Client: What is the target, and where does the binder sit?

Consultant: It is a Hymenobacter protein containing an outer membrane beta-barrel domain. The binder, a nanobody, is modelled against several strands and the neighbouring loops. All structures and outcomes here come from computation, not measurement.

Client: The target sequence is MARFYLLLLAASLGLAGTARAQTSNFSMYLGAGTVPVRASYAELLEQPTATQARGEYALTTVRSRAVLTTLGLAYDAPLWKISADQAVGLSLNVAGGLLGAPQEIYGFNGSAVLDFPEYVTWRYGCKATRESDRAWGVGVGAGYRYALYSLPFRSPSVLLEGARTFGRSNLYLRLTADLLPSRLYADYSSEGPVEAVSIRQQLTAVMGLSF

The starting nanobody is QVQLQESGGGLVQAGGSLRLSCAASGSTYGIGAMGWYRQAPGKEREFVAGISRDRATNYADSVKGRFTISRDNAKNTVYLQMNSLKPEDTAVYYCAVRRVRFNLGLPYTKTVENYWGQGTQVTVSS

Co-folded model of the target and the binder:
């Protein structure tokens, strides 16, 4: 799993290097999303003693909702220009994020997450190609979101995007939905009960500006 | 910080009953398992009963069938109903509460805090 994320990061950095000849394809963004969490974990009912090394446990299930905020970089480039105003392309993204309260199963504000949402897109208007003279644009996309929480998260994901020109830049708002839950953590230790944490379908909103 | 308030102890004749209560207050977010321990004079503290947030229970063999643990999650309160009391049950009874929290991001952490009451005396006369 870690090798896969390293390959995605390397690909993103390689595309960034290539895209320096196409500087209008880069943007920075700020995002926020809900993170529905289901956790099962062992509760110690009887503490171990000097003569009894193993305690007695019971499994407890908790449902909670966290908020993820992100700061990221995006590379958005056409692959197939249908016209000046319409293209099929890519959106390659990398972000750092912080998980926030309230958390029955989440203790520390500011816990870090790395986020790698990657999409194939169809766009019309100002963000479709660099040659577009439209003031506004729209886009849809489908792809796959990879993220590093305590363990790897992955899900198919879709996006919907609106954009407008803003000086020499494009300002955009993006909404995304992850389509499947992902299991973040499982502990199958022989020393205690199974613990498992999963993230349900995430929804995010992103605001970005090209540079 | 969790504060624990115990009540219900006292003196009772053998064969009698008592009900102990322990209410948790303060920072009660993340409270999971609650339970009771006891310590008789000259002996080490021993487990009596425990109950999970989902109300799964565990009892020491010496009290099984006589003691019943229950909880009210809305009040963050655990109860111990002690029936058919014996002189051997004479001890200071301590409420214990565990608070468990997880960090879902990087790095993974699990924080466990254990809280103990000040104890309440139970005396069973013969």
């Amino acid at each position: 799993m870690a090798r896969f994320y390293l390959l995605l990061l390397a690909a993103s950095l390689g595309l960034a290097g290539t895209a320096r000849a196409q500087t209008s394809n880069f943007s920075m963004y700020l995002g926020a999303g809900t993170v529905p969490v289901r956790a099962s974990y062992a509760e110690l009912l009887e503490q171990p003693t000097a003569t009894q090394a193993r305690g007695e446990y019971a499994l407890t299930t908790v449902r909670s909702r966290a908020v993820l905020t992100t700061l990221g970089l995006a590379y958005d480039a056409p692959l197939w220009k249908i016209s000046a105003d319409q293209a099929v392309g890519l959106s390659l993204n990398v972000a750092g994020g912080l998980l926030g309260a309230p958390q029955e199963i989440y203790g520390f504000n500011g816990s870090a997450v790395l986020d790698f949402p990657e999409y194939v897109t169809w766009r019309y208007g100002c963000k479709a190609t660099r040659e577009s003279d439209r003031a506004w644009g729209v886009g849809v996309g489908a792809g796959y979101r990879y993220a590093l929480y305590s363990l790897p998260f992955r899900s198919p994901s879709v996006l919907l995007e609106g954009a407008r020109t803003f000086g020499r830049s494009n300002l955009y708002l993006r909404l995304t939905a992850d389509l499947l839950p992902s299991r973040l953590y499982a502990d199958y230790s022989s020393e205690g009960p199974v613990e498992a944490v999963s993230i349900r379908q995430q929804l995010t909103a992103v605001m970005g500006l090209s540079f | 910080q969790v504060q624990l308030q115990e009540s219900g102890g006292g003196l009772v004749q053998a064969g009698g009953s008592l009900r102990l209560s322990c209410a948790a207050s303060g920072s009660t977010y993340g409270i999971g398992a609650m339970g009771w321990y006891r310590q008789a004079p000259g002996k080490e503290r021993e487990f009596v009963a425990g109950i999970s947030r989902d109300r799964a229970t565990n009892y020491a063999d010496s009290v099984k069938g006589r003691f019943t643990i229950s909880r009210d999650n809305a009040k963050n309160t655990v109860y111990l109903q002690m029936n058919s009391l014996k002189p051997e049950d004479t001890a200071v009874y301590y409420c214990a509460v565990r608070r468990v929290r997880f960090n879902l991001g990087l790095p993974y952490t699990k924080t466990v805090e254990n809280y103990w009451g000040q104890g309440t005396q139970v005396t069973v006369s013969s």

Numbering is sequential along each chain, with no antibody scheme. How does a mutant with R53K, R98W, R101Q and L104N fare?

Consultant: Binder Arg53 makes a backbone hydrogen bond to target Glu43 and rests on Thr60, while Arg98 lies against target Leu44. Arg101 grazes the target's Glu104–Gly107 loop, and Leu104 contacts target Val37, Tyr106 and Val197 and bonds to Ser150.

The mutant scores level with the start, which remains the running best. Lys53 keeps the Glu43 bond, Trp98 meets target Gln47, and Asn104 bonds to the backbone of target Gly110. These may offset the lost packing and hydrogen bonds.

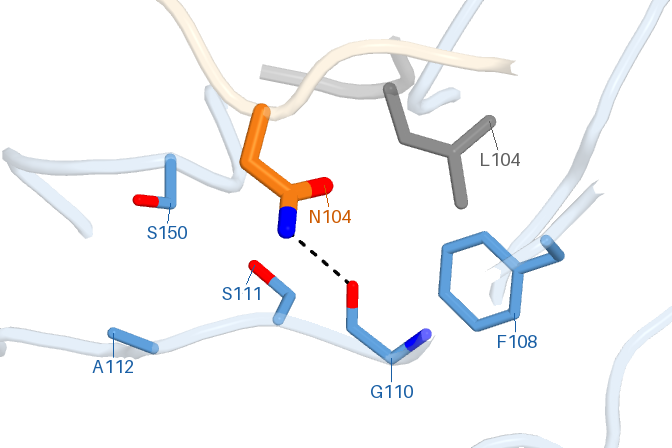
L104N near target Gly110, Ser111 and Ser150, with the old side chain gray, the new one orange and target residues blue. The close-ups each come from a single predicted structure, whose polar contacts are dashed; the discussion ignores those that don't recur across predictions.

Client: What about N58K alone?

Consultant: Binder Asn58 touches target Leu45 and Glu56 and hydrogen-bonds to Glu46. The mutant scores about the same and is not kept. Lys58 forms salt bridges with both glutamates, but exposed charge pairs may gain little over contact with water.

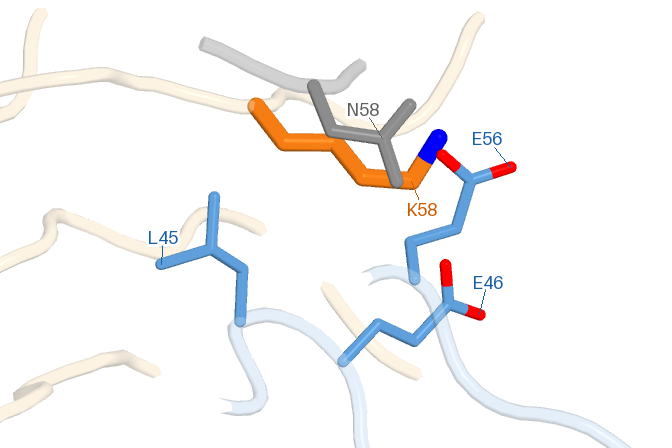
N58K with target Leu45, Glu46 and Glu56.

Client: And S52L, R53Y, G105S and Y108G together?

Consultant: Binder Ser52 brushes the strands around target Glu43, which Arg53 bonds to. Gly105 lies loosely by target Ser111, and Tyr108 rests on target Ser150 and Tyr185.

This scores below the running best, with no reliable pose. Losing the arginine or the aromatic ring could matter, but the four substitutions cannot be separated.

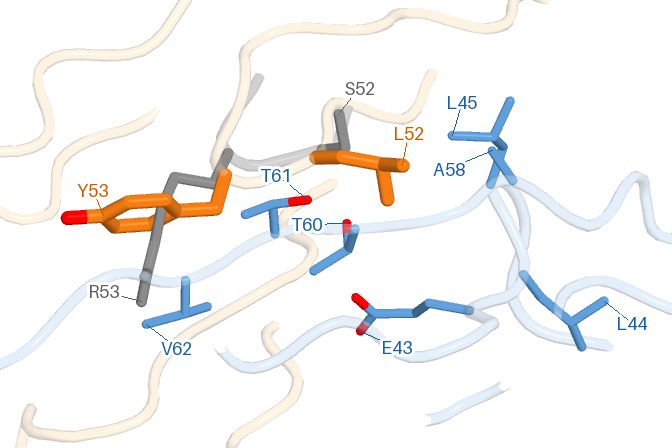
R53Y and S52L near target Glu43, Leu45 and Thr60.

Client: What does G32S do?

Consultant: Binder Gly32, in CDR1, hardly reaches target Glu43. The score is essentially unchanged, so glycine stays. Serine does settle against Glu43, suggesting room for a small side chain but little reward.

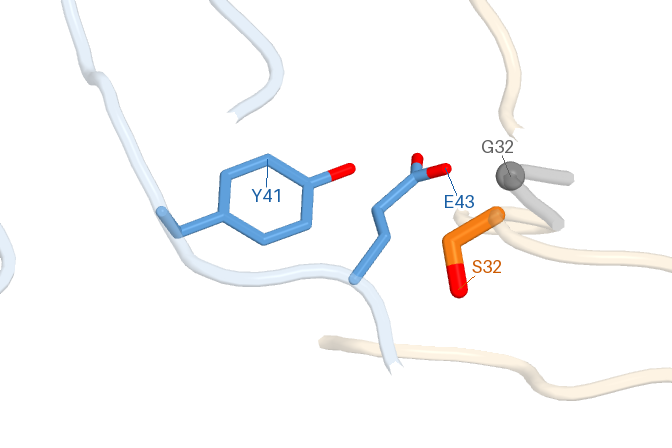
G32S beside target Tyr41 and Glu43.

Client: Suppose CDR3 takes N103K, L104R, L106A and K110L.

Consultant: Binder Asn103 hydrogen-bonds to target Ser111, and Leu104 sits among target Val37, Tyr106 and Val197. Leu106 lies along target Leu148, Tyr149 and Ser150, and Lys110 pairs with target Glu195.

The mutant scores far below the running best and has no dependable placement. Adding charge to a largely nonpolar patch while trimming a leucine may be too disruptive, though no single substitution can be blamed.

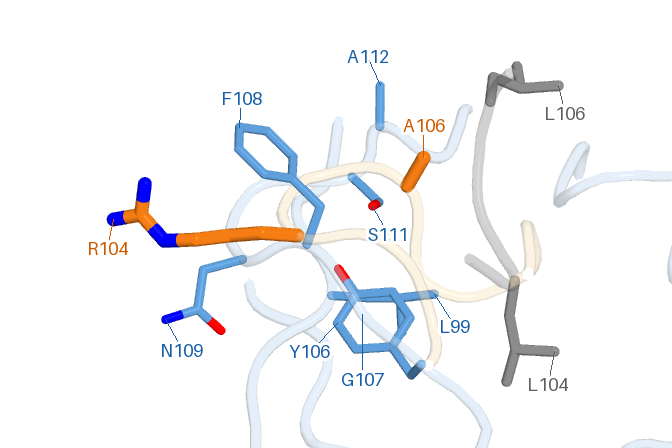
L104R and L106A near target Tyr106, Phe108 and Ser111.

Client: How about R53Q by itself?

Consultant: That replaces the binder arginine touching target Glu43 and Thr60. It scores below the running best, and the pose becomes uncertain. The Glu43 bond uses the backbone, which glutamine also has, so the side chain probably matters. Lysine's earlier tolerance hints at positive charge near this acidic surface.

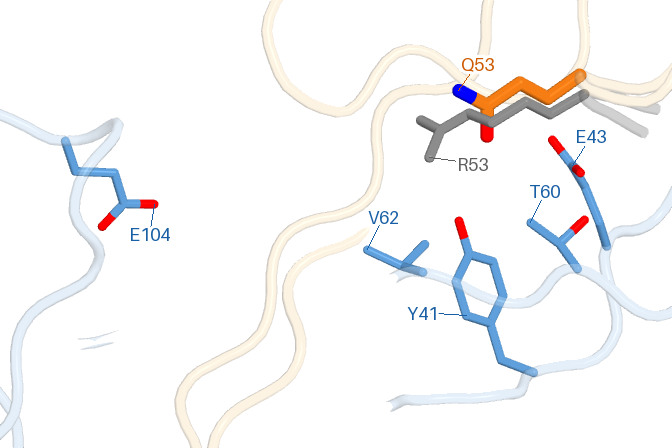
R53Q near target Glu43, Thr60 and Glu104.

Client: What happens with D54L, N58K, L106F and V112D?

Consultant: Binder Asp54 touches target Thr60 and bonds to the Thr61 backbone, and Asn58 bonds to target Glu46. Leu106 lies along target Leu148 to Ser150, while Val112 has no stable partner.

This mutant scores above the start and becomes the running best, with a shifted pose. Leu54 covers target Thr60 and Val62, Lys58 touches Leu45 and Glu56, Phe106 meets Leu114 and Leu148, and Asp112 reaches Pro193. Binder Tyr29 also picks up target Gly107 and Phe108. Better nonpolar packing is a plausible cause, but the credit belongs to the set.

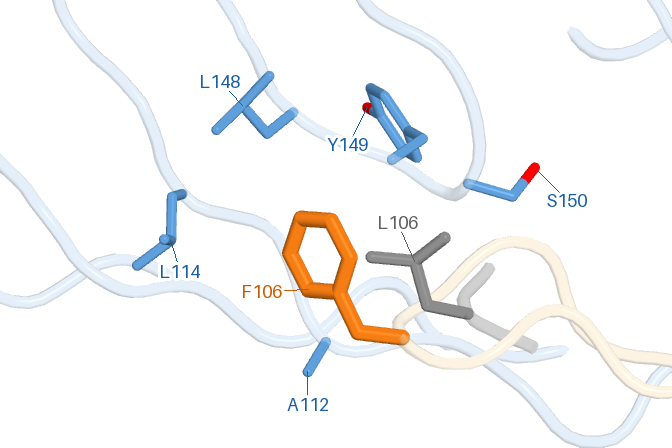
L106F with target Leu114, Leu148 and Tyr149.

Client: On that background, what about N103Q?

Consultant: Binder Asn103 now only skims target Phe108, Asn109 and Gly110. The mutant scores below the running best, without a trustworthy pose. Such light contacts don't explain it; the longer side chain might disturb the shape of CDR3.

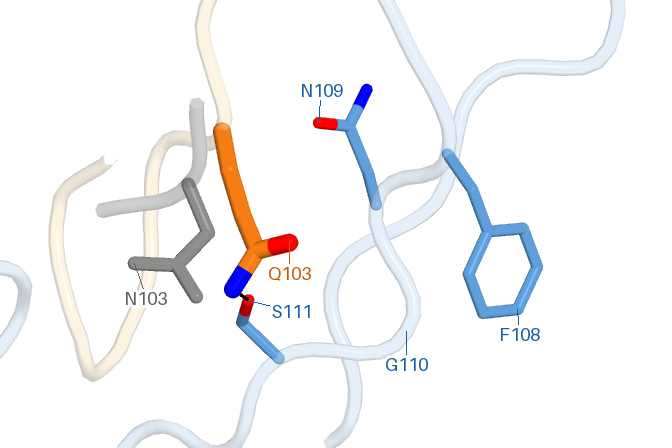
N103Q beside target Phe108 to Ser111.

Client: And D112Y?

Consultant: Binder Asp112 leans on target Pro193. The mutant scores on a par with the running best, so aspartate stays. Tyrosine spreads over target Glu191, Gly192 and Pro193, but binder Ser52 loses a bond to target Glu43 and Phe106 leaves target Leu114, perhaps cancelling any gain.

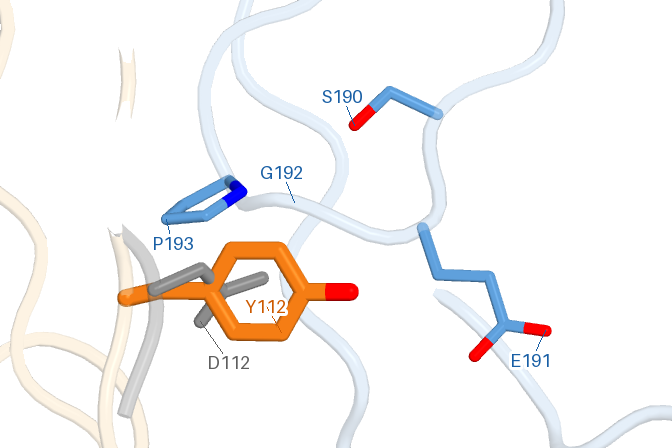
D112Y with target Glu191, Gly192 and Pro193.

Client: What comes of K110Q?

Consultant: In the current pose, binder Lys110 forms a salt bridge with target Asp187. The mutant scores above the running best and takes its place. Gln110 lies against target Pro193 and Val194 and hydrogen-bonds to the Val194 backbone. Binder Arg101 gains a bond to target Asn109, and Phe102 reaches target Val197. A neutral amide seems to suit this loop better than a charge.

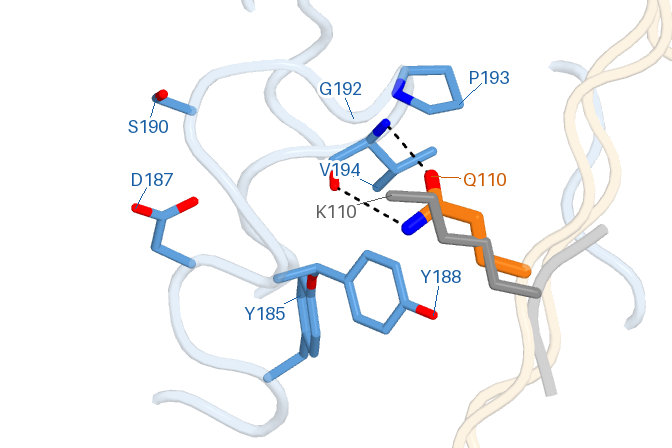
K110Q near target Asp187, Pro193 and Val194.

Client: Now take G32S, K58N, Q110T and D112V.

Consultant: Binder Gly32 is just within reach of target Glu43 and Tyr106, and Lys58 touches target Leu45 and Glu56. Gln110 holds target Pro193 and Val194, with Asp112 also on Pro193.

The result scores far below the running best, and no convincing pose emerges. Threonine may be too short for the Val194 bond, and two earlier substitutions are reversed as well, so the cause is unresolved.

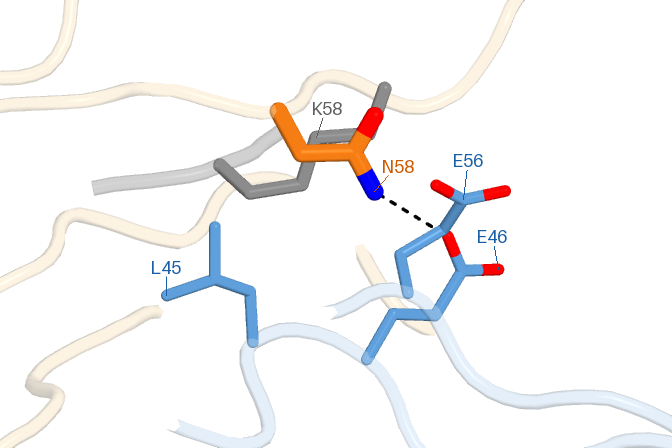
K58N with target Leu45, Glu46 and Glu56.

Client: What about G32L?

Consultant: Binder Gly32 has only those faint contacts with target Glu43 and Tyr106. With leucine, the design scores below the running best. Leu32 touches both, plus target Tyr41 and Pro193, yet binder Tyr29, Phe106 and Gln110 each lose a packing partner. Its bulk probably nudges them out of place.

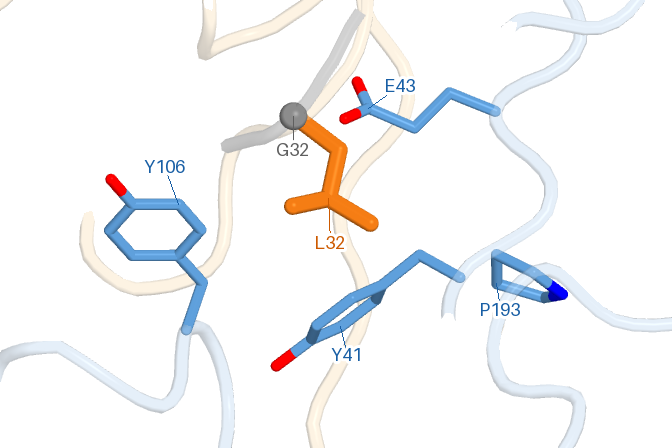
G32L among target Tyr41, Glu43, Tyr106 and Pro193.

Client: And S52T?

Consultant: Binder Ser52 sits against target Glu43. The mutant scores much like the running best and is not adopted. Threonine adds contact with target Leu45, while binder Arg98 and Phe106 lose some packing, apparently an even trade.

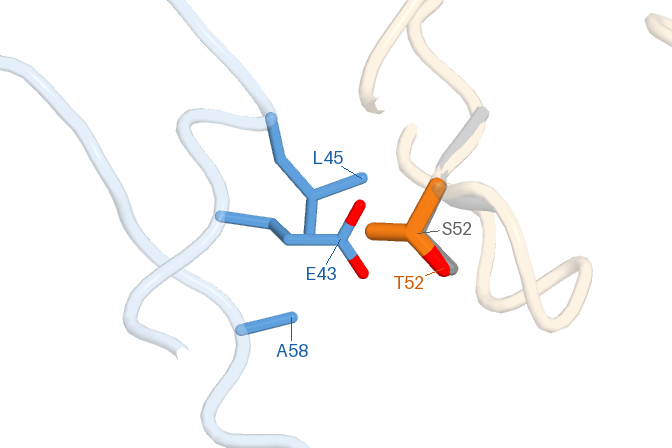
S52T with target Glu43, Leu45 and Ala58.

Client: How do G50D, R53H, Y108F and N114D fare together?

Consultant: Binder Gly50 grazes target Leu45, and Asn114 grazes target Gln47. Arg53 bonds to target Glu43 and now rests on Tyr106, while Tyr108 contacts target Tyr185 and Tyr188.

The combination scores below the running best. His53 preserves both contacts, Phe108 keeps only Tyr188, and Asp114 finds no lasting partner. Asp50 presses on target Leu44 and Leu45, bonding to the latter's backbone, while binder Tyr37 and Phe47 lose their hold on that strand. Making the binder more negative against an acidic target may contribute.

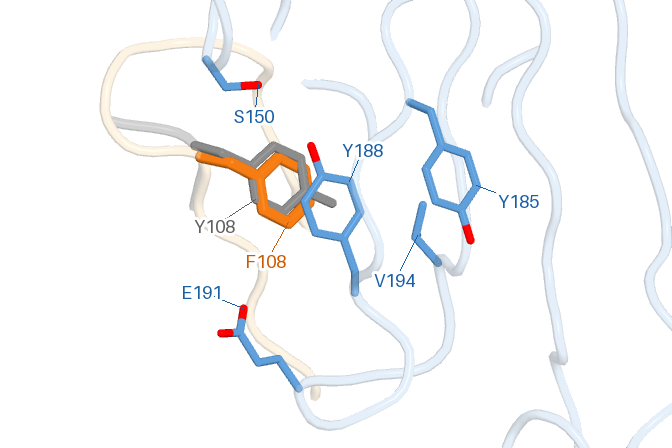
Y108F near target Tyr185, Tyr188 and Glu191.

Client: What does I51H do?

Consultant: Binder Ile51 scarcely touches target Leu45. This mutant scores above the running best and replaces it. Histidine makes no more contact there. Elsewhere, binder Phe106 gains target Ser150, while Ser52 and Gln110 each lose a contact. That doesn't explain the gain, which may be indirect.

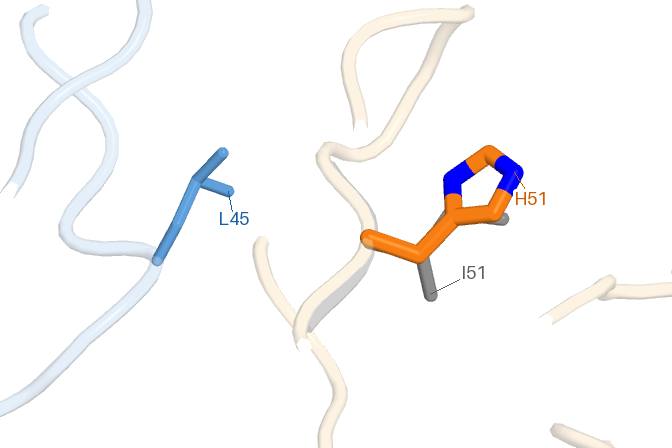
I51H beside target Leu45.

Client: Which design is best overall?

Consultant: The one carrying I51H, D54L, N58K, L106F, K110Q and V112D. It scores far above the start, and its interface is predicted with confidence.

Its sequence is QVQLQESGGGLVQAGGSLRLSCAASGSTYGIGAMGWYRQAPGKEREFVAGHSRLRATKYADSVKGRFTISRDNAKNTVYLQMNSLKPEDTAVYYCAVRRVRFNLGFPYTQTDENYWGQGTQVTVSS

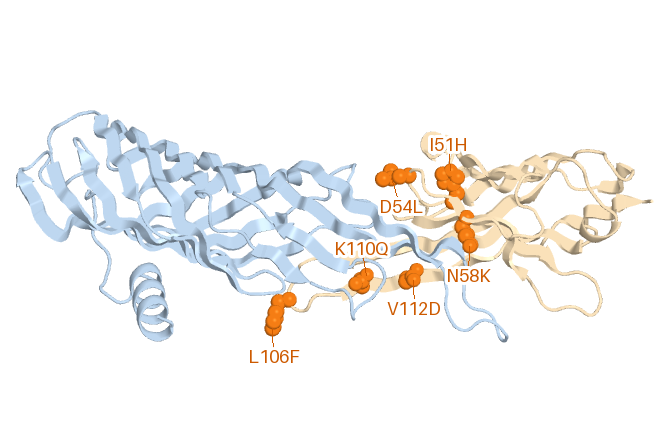
The final complex, with the target pale blue, the binder pale orange and side chains differing from the start as orange spheres.

Client: So what does this target want from a binder?

Consultant: The predictions favor a CDR3 with aromatic and nonpolar side chains. Binder Phe102 covers target Tyr41, Ile105, Phe108 and Val194. Leu104 meets target Phe108 and Val197, although asparagine is tolerated in one combination. Binder Phe106 and Tyr108 flank target Ser150, and Tyr29 bonds to the backbone of target Ile105 and Phe108. Beside target Val194, binder position 110 does best with a neutral amide that reaches the backbone.

On the strands, the predictions favor a long positive side chain at binder position 53, near target Glu43. Framework Tyr37 and Phe47 hold target Leu45 to Gln47. Binder Leu54, Lys58, Phe106 and Asp112 are supported only as a group, and His51 helps for unclear reasons.

They argue against bulk at binder position 32, glutamine at 53 or 103, and stripping several CDR3 contacts at once. Extra contacts or salt bridges alone are no guarantee of stronger predicted binding.